Student: The target is a DUF6036 domain-containing protein from Microbacteriaceae, with this sequence: MTRFDRDGLEQGLRQLIPKLRTRGGRSGLRIVGGAALALRYFDRESTVDIDAHPIGDAKQVLAAGRAVSLENGWPDDWLNDLAAGFIPEYGATRVEWETIYDDGEVVIQVASAEAMLVMKLRANRPGRDDTDIAKLMALCGIASVSEAEELYESYYAGEVLPDRAIRMVTHILAVGIPAVPPRPPAADLG

The starting nanobody is: QVQLVESGGGLVQAGGSLRLSCAASGFNFHLSIMAWFRRAPGKEREFVAYITLFGSITEYTDSVKGRFTISRDHAKNTVSLQMNSLRPEDTAVYYCAKLAYAGDDDPLYWGQGTRVTVSA

This is the structural model for those sequences.
């Protein structure tokens, strides 16, 4: 399984950006998942992909991602949009996106810490998401199960925080929320 | 369009009190960590206080602990700073800010500021 540290993610994005510039119009990515965390929010173990919602022509963006994969011998789905359907877009509260690169033609964004937390709470895969959830709870200042529930329900209208996520949050609170992680350096994308 | 509009600044004698207010619009205020920063003449901006999205955690710079209280009103989309026992060294332009996360020293959005002058 190919895995990427923060330097590898930056290298891939630096290779991707010129390929998007030559397409005309405005193009880019809205990144979620482990790549967003590594690029913006905290140091973490490597990730396997960049999971993103394309900005502009999705076919062109994903084709550029495949070109970068070919040039580096990476998996075809290194850049993918597989989580795009999990981004909370329904209801009154919309995900806020933070720009980490913008040259007027290409823009790279990551989801807000709050949005990342609710997406992780929805997934809540034991042994995979619990460390990220604990750090995100620290970053967002979530101090109780009821606060986690209120945040979740603000983004996923008509849903309730799943029982497994409640148990995970309860366990994190009982062990102790970690210190706010150090800010990673700004991503160097060109 | 994001807007943060501060009010409530003015001239006050040492030992007095002021209440600053910040009206917020154009973003998810009720899901945001909000903060106050200040800039004294000739100095860089410095952190004063932040409040988490549900208000359960507040943090203050050491020099204002016990004297200043940050609060928020979700119904009005406002964040406030109650400043008591004011000192001449509290003289500054005070800025409302939205943080990306707790303890962030590089806020996402800033207001225009409101001036507070504390006379001896």
């Amino acid at each position: 399984m190919t895995r990427f540290d923060r330097d590898g993610l930056e290298q891939g994005l630096r290779q991707l950006i010129p390929k998007l510039r030559t397409r005309g119009g405005r193009s880019g990515l809205r990144i979620v998942g482990g790549a967003a965390l590594a690029l913006r929010y905290f140091d973490r173990e490597s990730t396997v992909d960049i999971d993103a919602h394309p900005i502009g022509d999705a076919k062109q963006v994903l084709a550029a991602g495949r070109a970068v994969s070919l040039e580096n011998g990476w998996p075809d789905d290194w850049l993918n949009d597989l989580a795009a359907g999990f981004i909370p877009e329904y209801g009154a509260t919309r995900v806020e996106w933070e720009t980490i690169y913008d040259d007027g033609e290409v823009v790279i964004q990551v989801a807000s810490a709050e949005a990342m937390l609710v997406m992780k709470l929805r997934a809540n895969r034991p042994g995979r998401d619990d460390t990220d959830i604990a750090k995100l709870m620290a970053l967002c200042g979530i101090a109780s199960v009821s606060e986690a529930e209120e945040l979740y329900e603000s983004y996923y209208a008509g849903e309730v925080l799943p029982d497994r996520a409640i148990r995970m949050v309860t366990h994190i609170l009982a062990v102790g929320i970690p210190a706010v992680p150090p800010r990673p350096p700004a991503a160097d994308l060109g | 369009q994001v807007q943060l509009v501060e009010s409530g600044g003015g001239l006050v004698q040492a030992g007095g009190s002021l209440r600053l207010s910040c009206a917020a619009s154009g973003f998810n205020f009720h899901l945001s960590i909000m903060a106050w920063f200040r800039r004294a003449p000739g100095k860089e901006r410095e952190f004063v206080a932040y409040i988490t999205l549900f208000g359960s955690i507040t943090e203050y710079t050491d020099s204002v602990k016990g004297r200043f209280t940050i609060s928020r009103d979700h119904a009005k989309n406002t964040v406030s700073l109650q400043m008591n026992s004011l000192r001449p060294e509290d003289t500054a332009v005070y800025y409302c800010a939205k943080l990306a996360y707790a303890g962030d020293d590089d806020p996402l959005y800033w207001g225009q500021g409101t001036r507070v002058t504390v006379s001896a």

Tutor: Every structure here, and every gain, loss or tie in binding, is a computational estimate rather than a measurement.

Student: Numbering sequentially along each chain, the first change is S32->R in the binder's CDR1, where serine has no stable contact with the target. How does its predicted affinity compare with that of our reference, the starting design?

Tutor: It falls far short, and no reliable bound arrangement emerges. Arginine may be too large for the space around this serine, but there are no contacts to confirm that. S32 stays.

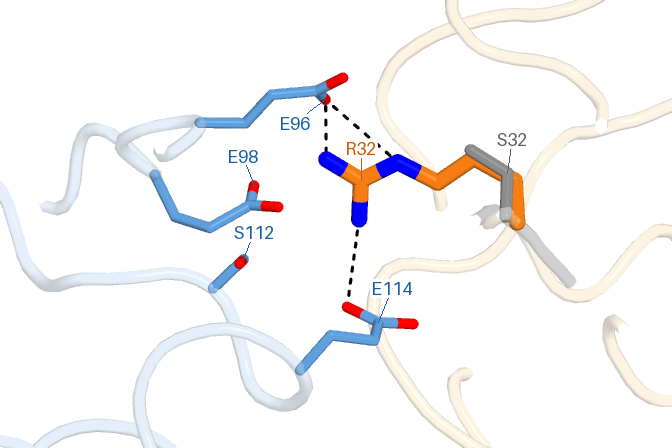
Binder change S32->R, with the old side chain in gray, the new one in orange, and target residues E96, E98, S112 and E114 in blue. In every panel, a dashed line is a polar contact in that particular model; the text follows the consensus of the predictions, so the two can differ.

Student: In the binder's CDR3, K98 only grazes the target's E96. Is K98->Q predicted to be the better binder?

Tutor: No, it is predicted to be much worse, and the nanobody cannot be placed with confidence. Lysine's positive charge may matter near that glutamate, or it may support the loop's shape. So faint a contact does not settle it.

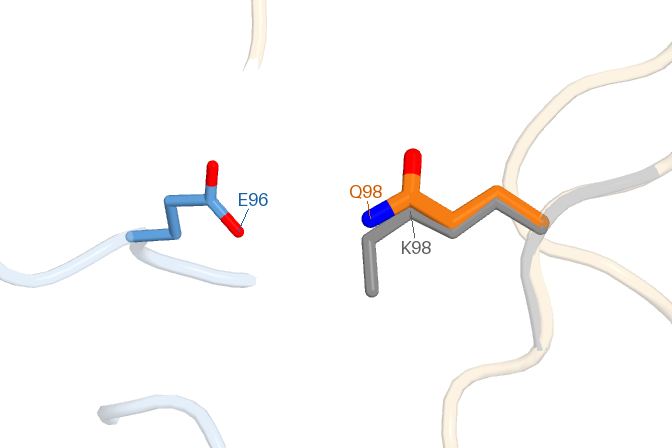
Binder change K98->Q, overlaid on the reference pose, beside target E96.

Student: Binder L31, in CDR1, rests against the target's T93, L151 and Y155. Does L31->V improve affinity?

Tutor: Yes, predicted affinity improves, and this design becomes the reference. Valine keeps target L151 and meets E114, while the binder's H30 takes up the contact with T93. The shorter side chain probably sits more comfortably against these helices and lets its neighbor settle in.

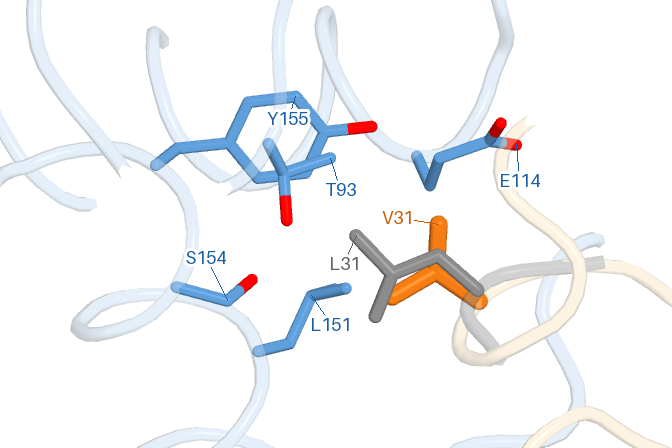
Binder change L31->V among target residues T93, E114, L151, S154 and Y155.

Student: F54 in the binder's CDR2 nestles among target I142, E147, E150 and L151. Would F54->Y hurt the binder's grip?

Tutor: Yes, it is expected to weaken binding severely, leaving no convincing model of the complex. Tyrosine adds only a hydroxyl, so I infer that the site lacks either room for that group or a suitable hydrogen-bond partner.

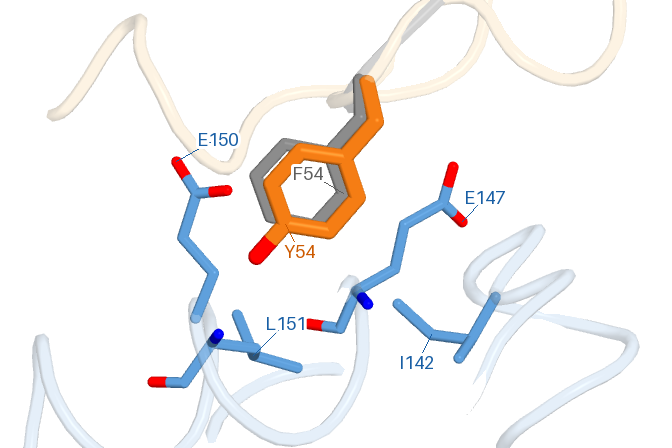
Binder change F54->Y, overlaid on the reference pose, with target I142, E147, E150 and L151.

Student: Also in CDR2, I57 lies against G141 in a target loop. How does I57->N compare with the reference?

Tutor: Its computed affinity is lower, so isoleucine stays. Asparagine forms a hydrogen bond to the backbone of G141. Elsewhere, binder V31 replaces H30 against target T93, and binder D106 leans on target R183. The new bond may not repay the loss of nonpolar contact and the cost of stripping water from an amide.

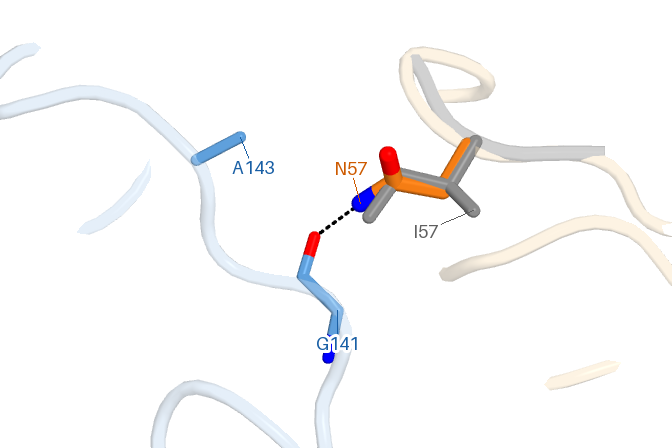
Binder change I57->N beside target G141 and A143.

Student: In the reference, D104 of CDR3 forms a salt bridge with the target's R183. Is D104->W predicted to bind better?

Tutor: No, far worse. Tryptophan touches target Y41, L139, P182, R183 and P184 and hydrogen-bonds to the backbone of P181. But the salt bridge is gone, binder Y101 trades target R183 for A113, and binder L108 leaves target E98. The added surface apparently cannot make up for the lost charge pair and the disturbed loop.

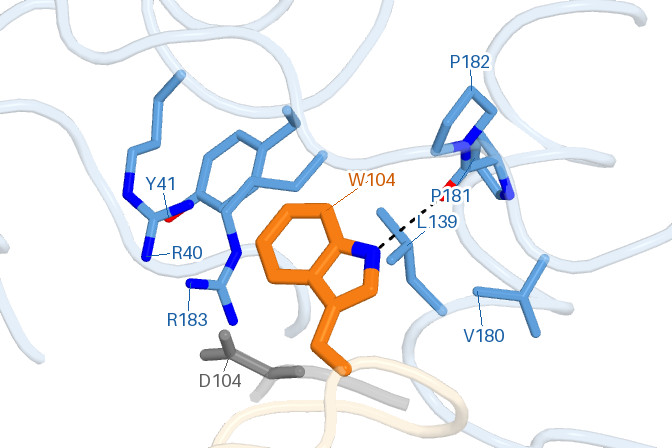
Binder change D104->W with target Y41, L139, P181, P182 and R183.

Student: Back at binder F54, whose ring contacts target I142, E147, E150 and L151, does F54->M improve affinity?

Tutor: No, predicted affinity drops sharply, and the binder's position becomes uncertain. Methionine is hydrophobic but flexible, with no flat face. Together with the tyrosine result, this suggests that the site needs the particular shape of an unsubstituted ring.

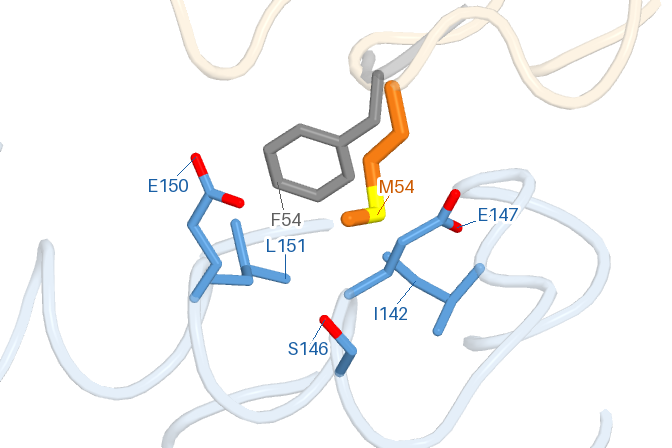
Binder change F54->M, overlaid on the reference pose, with target I142, S146, E147, E150 and L151.

Student: A102 in CDR3 shares a backbone-to-backbone hydrogen bond with the target's L139. Would A102->M hurt binding?

Tutor: No, it is expected to strengthen it, and M102 is carried forward. The backbone bond survives, and the longer side chain now lies along target L139, C140, G141 and V180. It likely covers a largely nonpolar patch beyond alanine's reach, adding contact without giving up the existing bond.

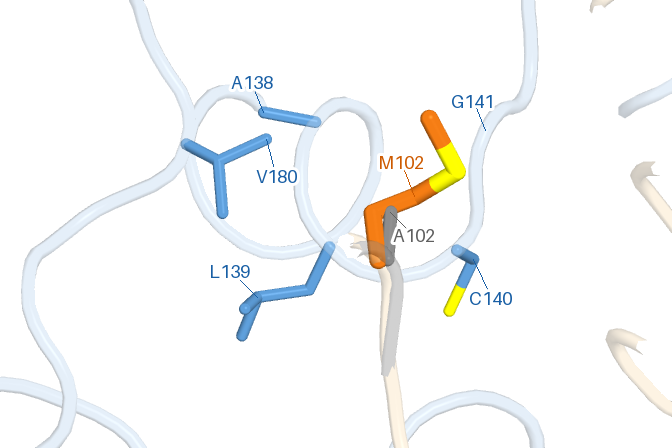
Binder change A102->M with target A138, L139, C140, G141 and V180.

Student: L53 in CDR2 only brushes the target's C140, I142 and L151. How does L53->I compare with the updated reference?

Tutor: It outperforms the reference in the predictions and takes its place. Isoleucine makes only light contact too, with target E114 and C140, so its own contacts do not explain the gain. Binder V31 sits against both E114 and Y155 of the target in this model, which suggests an indirect benefit through the neighboring CDR1.

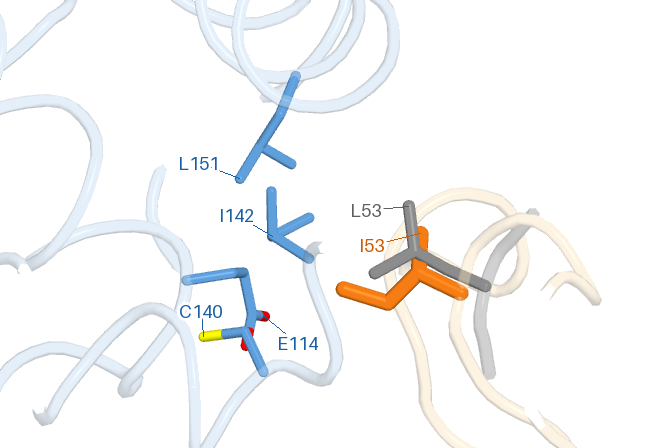
Binder change L53->I near target E114, C140, I142 and L151.

Student: So binder V31 now touches target E114, L151 and Y155. In this setting, is going back with V31->L predicted to be better?

Tutor: No, it is predicted to be worse. Leucine touches target T93, S154 and Y155, and binder H30 loses its hold on T93. Valine is thus preferred in both backgrounds, plausibly because leucine's extra reach displaces H30.

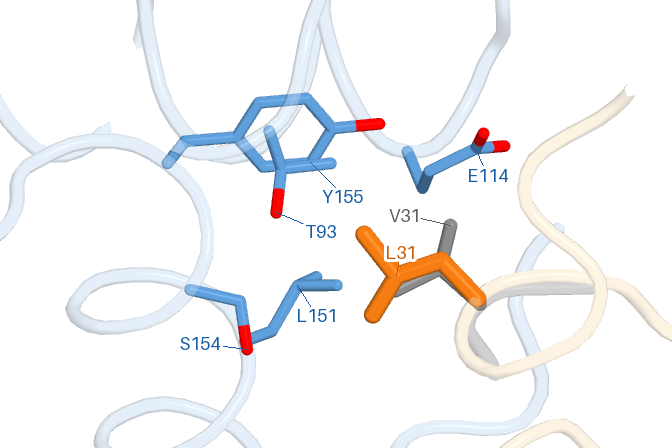
Binder change V31->L among target T93, E114, L151, S154 and Y155.

Student: The next design pairs Y101->F with D106->Q in CDR3. Y101 lies against target Y41, L139 and R183, while D106 touches R183 and forms a salt bridge with it. Does the pair improve affinity?

Tutor: Yes, modelled affinity rises, and both changes enter the reference. F101 keeps the same partners as tyrosine, and Q106 stays against R183 without the salt bridge. Shedding a hydroxyl or a charge may make this surface easier to bury, but neither change appears alone, so neither can take the credit.

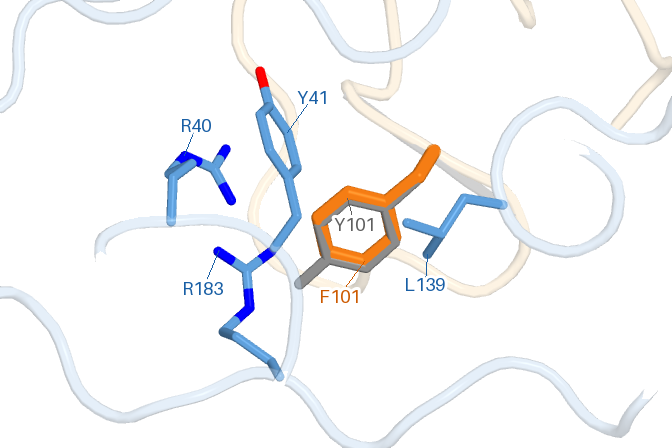
Binder change Y101->F with target R40, Y41, L139 and R183.

Student: S56 in CDR2 hydrogen-bonds to E147 on a target helix. Would S56->H loosen the binder's grip?

Tutor: Yes, binding is predicted to weaken. Histidine still bonds to E147, but binder I57, M102 and L108 lose their contacts with target G141, C140 and E98, respectively. Accommodating the bulkier ring probably shifts the binder, whereas serine supplies the bond in little space.

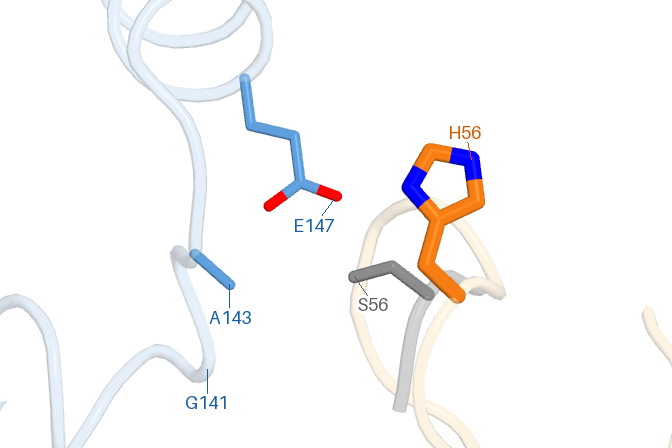
Binder change S56->H beside target G141, A143 and E147.

Student: Binder F54 still sits among target I142, E147, E150 and L151. How does F54->R measure up to the reference?

Tutor: Its predicted affinity is far lower, with no trustworthy binding geometry. The nearby glutamates might seem to invite a positive charge, but the ring probably uses their nonpolar stems along with I142 and L151. Like tyrosine and methionine, arginine seems unable to reproduce that fit.

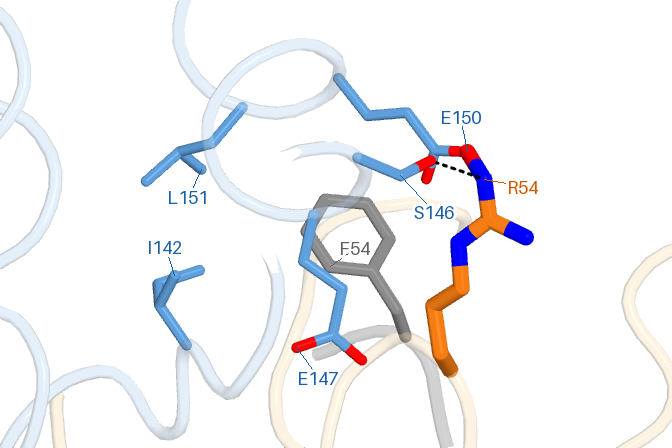
Binder change F54->R with target I142, S146, E147, E150 and L151.

Student: I33 in CDR1 rests on the target's C140. Is I33->P predicted to make a better binder?

Tutor: No, a much worse one. Proline has no lasting contact with the target. Binder I53 closes in on C140, and binder I57 slides from target G141 to A143. Besides giving up a hydrophobic contact, proline restricts the backbone and removes its amide hydrogen, which may distort the base of the loop.

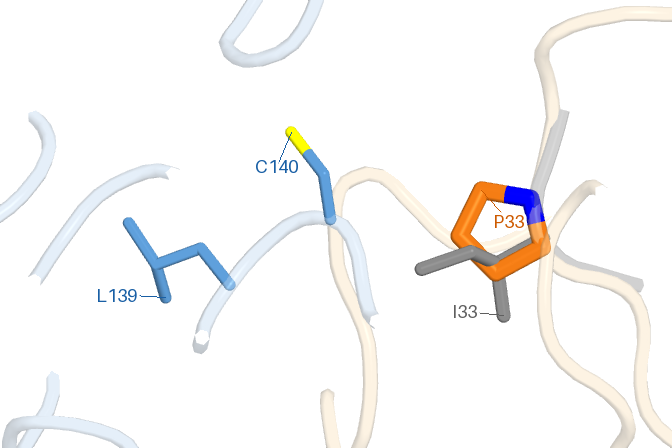
Binder change I33->P near target L139 and C140.

Student: N28 in CDR1 touches target T93 and E96. It hydrogen-bonds to the backbone of R94, and to E96 through both its side chain and its backbone. Does N28->D raise affinity?

Tutor: No, computed affinity falls steeply. Aspartate retains only the T93 contact, and binder V31 loses target E114. Although similar in size to asparagine, its side chain cannot donate hydrogen bonds, and its negative charge probably repels E96.

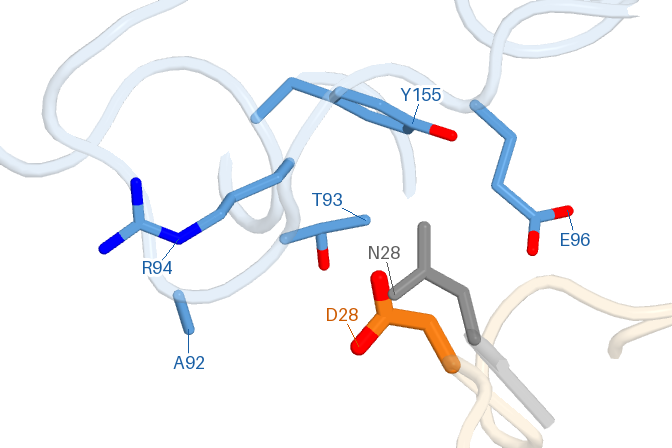
Binder change N28->D with target A92, T93, R94, E96 and Y155.

Student: L108 in CDR3 leans on E98 in a target strand. Would L108->N hurt binding?

Tutor: No, binding is expected to hold about steady, and the reference keeps leucine. Asparagine hydrogen-bonds to E98, and binder Q106 gains a hydrogen bond to target R183. Polar bonding seems to be a roughly even trade for nonpolar contact here.

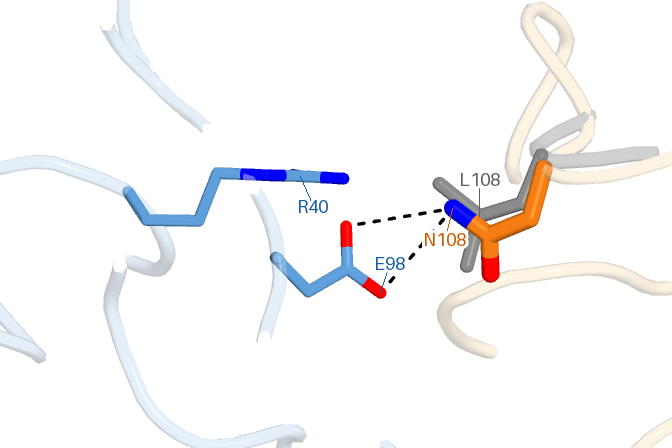
Binder change L108->N beside target R40 and E98.

Student: Another design combines N28->P and D105->T. Binder N28 touches target T93 and E96 and bonds to R94 and E96, while D105 in CDR3 just skims target R183. How does this compare with the reference?

Tutor: It is predicted to fall short. Proline stays against T93 and E96 without the hydrogen bonds, threonine finds no stable partner, and binder Y109 gains a hydrogen bond to E96. Losing asparagine's bonds is a likely cause, consistent with the aspartate result, though the two changes cannot be separated.

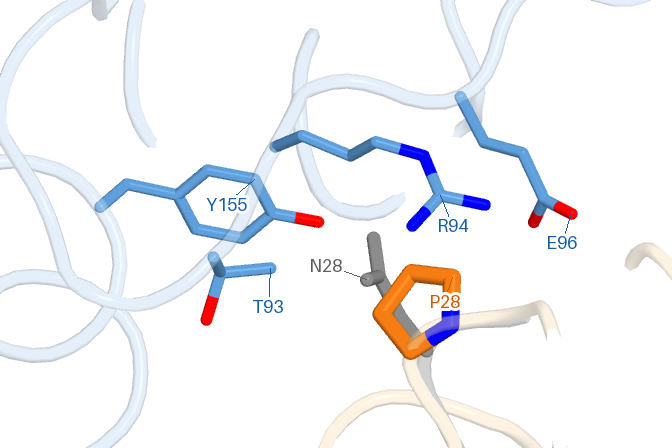
Binder change N28->P with target T93, R94, E96 and Y155.

Student: Which design ranks highest overall?

Tutor: The one carrying L31->V, L53->I, Y101->F, A102->M and D106->Q. It is predicted to bind far better than the start, and its interface is modelled with confidence.

Its sequence is: QVQLVESGGGLVQAGGSLRLSCAASGFNFHVSIMAWFRRAPGKEREFVAYITIFGSITEYTDSVKGRFTISRDHAKNTVSLQMNSLRPEDTAVYYCAKLAFMGDDQPLYWGQGTRVTVSA

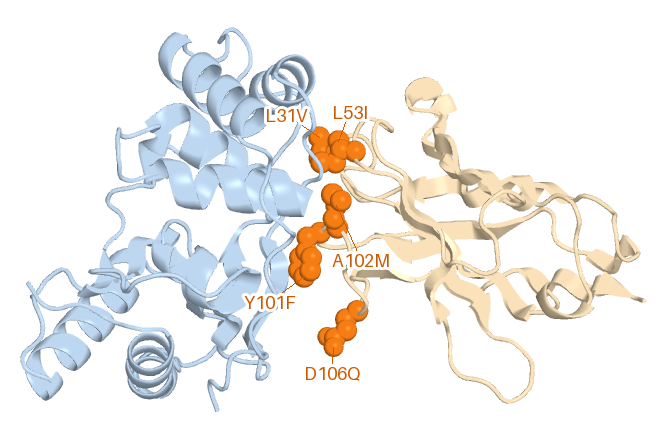
The whole final complex, with the target in pale blue, the binder in pale orange, and side chains that differ from the start as orange spheres.

Student: What does this target want from a binder?

Tutor: The predictions favor closely fitted nonpolar side chains flanked by a few polar anchors. On the binder, that means phenylalanine at 54 against target I142 and the helix bearing L151, compact valine at 31, and isoleucines at 33, 53 and 57 around target C140 and G141. Methionine at 102 covers the same stretch while keeping its backbone bond to L139.

The favored anchors are binder N28, bonding to target R94 and E96, small S56, bonding to target E147, and acidic D104, paired with target R183. Binder F101 and Q106 are favored together beside that arginine, and position 108 accepts either leucine or asparagine.

The predictions argue against extra bulk at binder positions 31, 32, 56 and 104, proline at 33, aspartate at 28, asparagine at 57, glutamine in place of K98, and even close substitutes for F54. They tend to reward a new contact when the existing ones stay in place.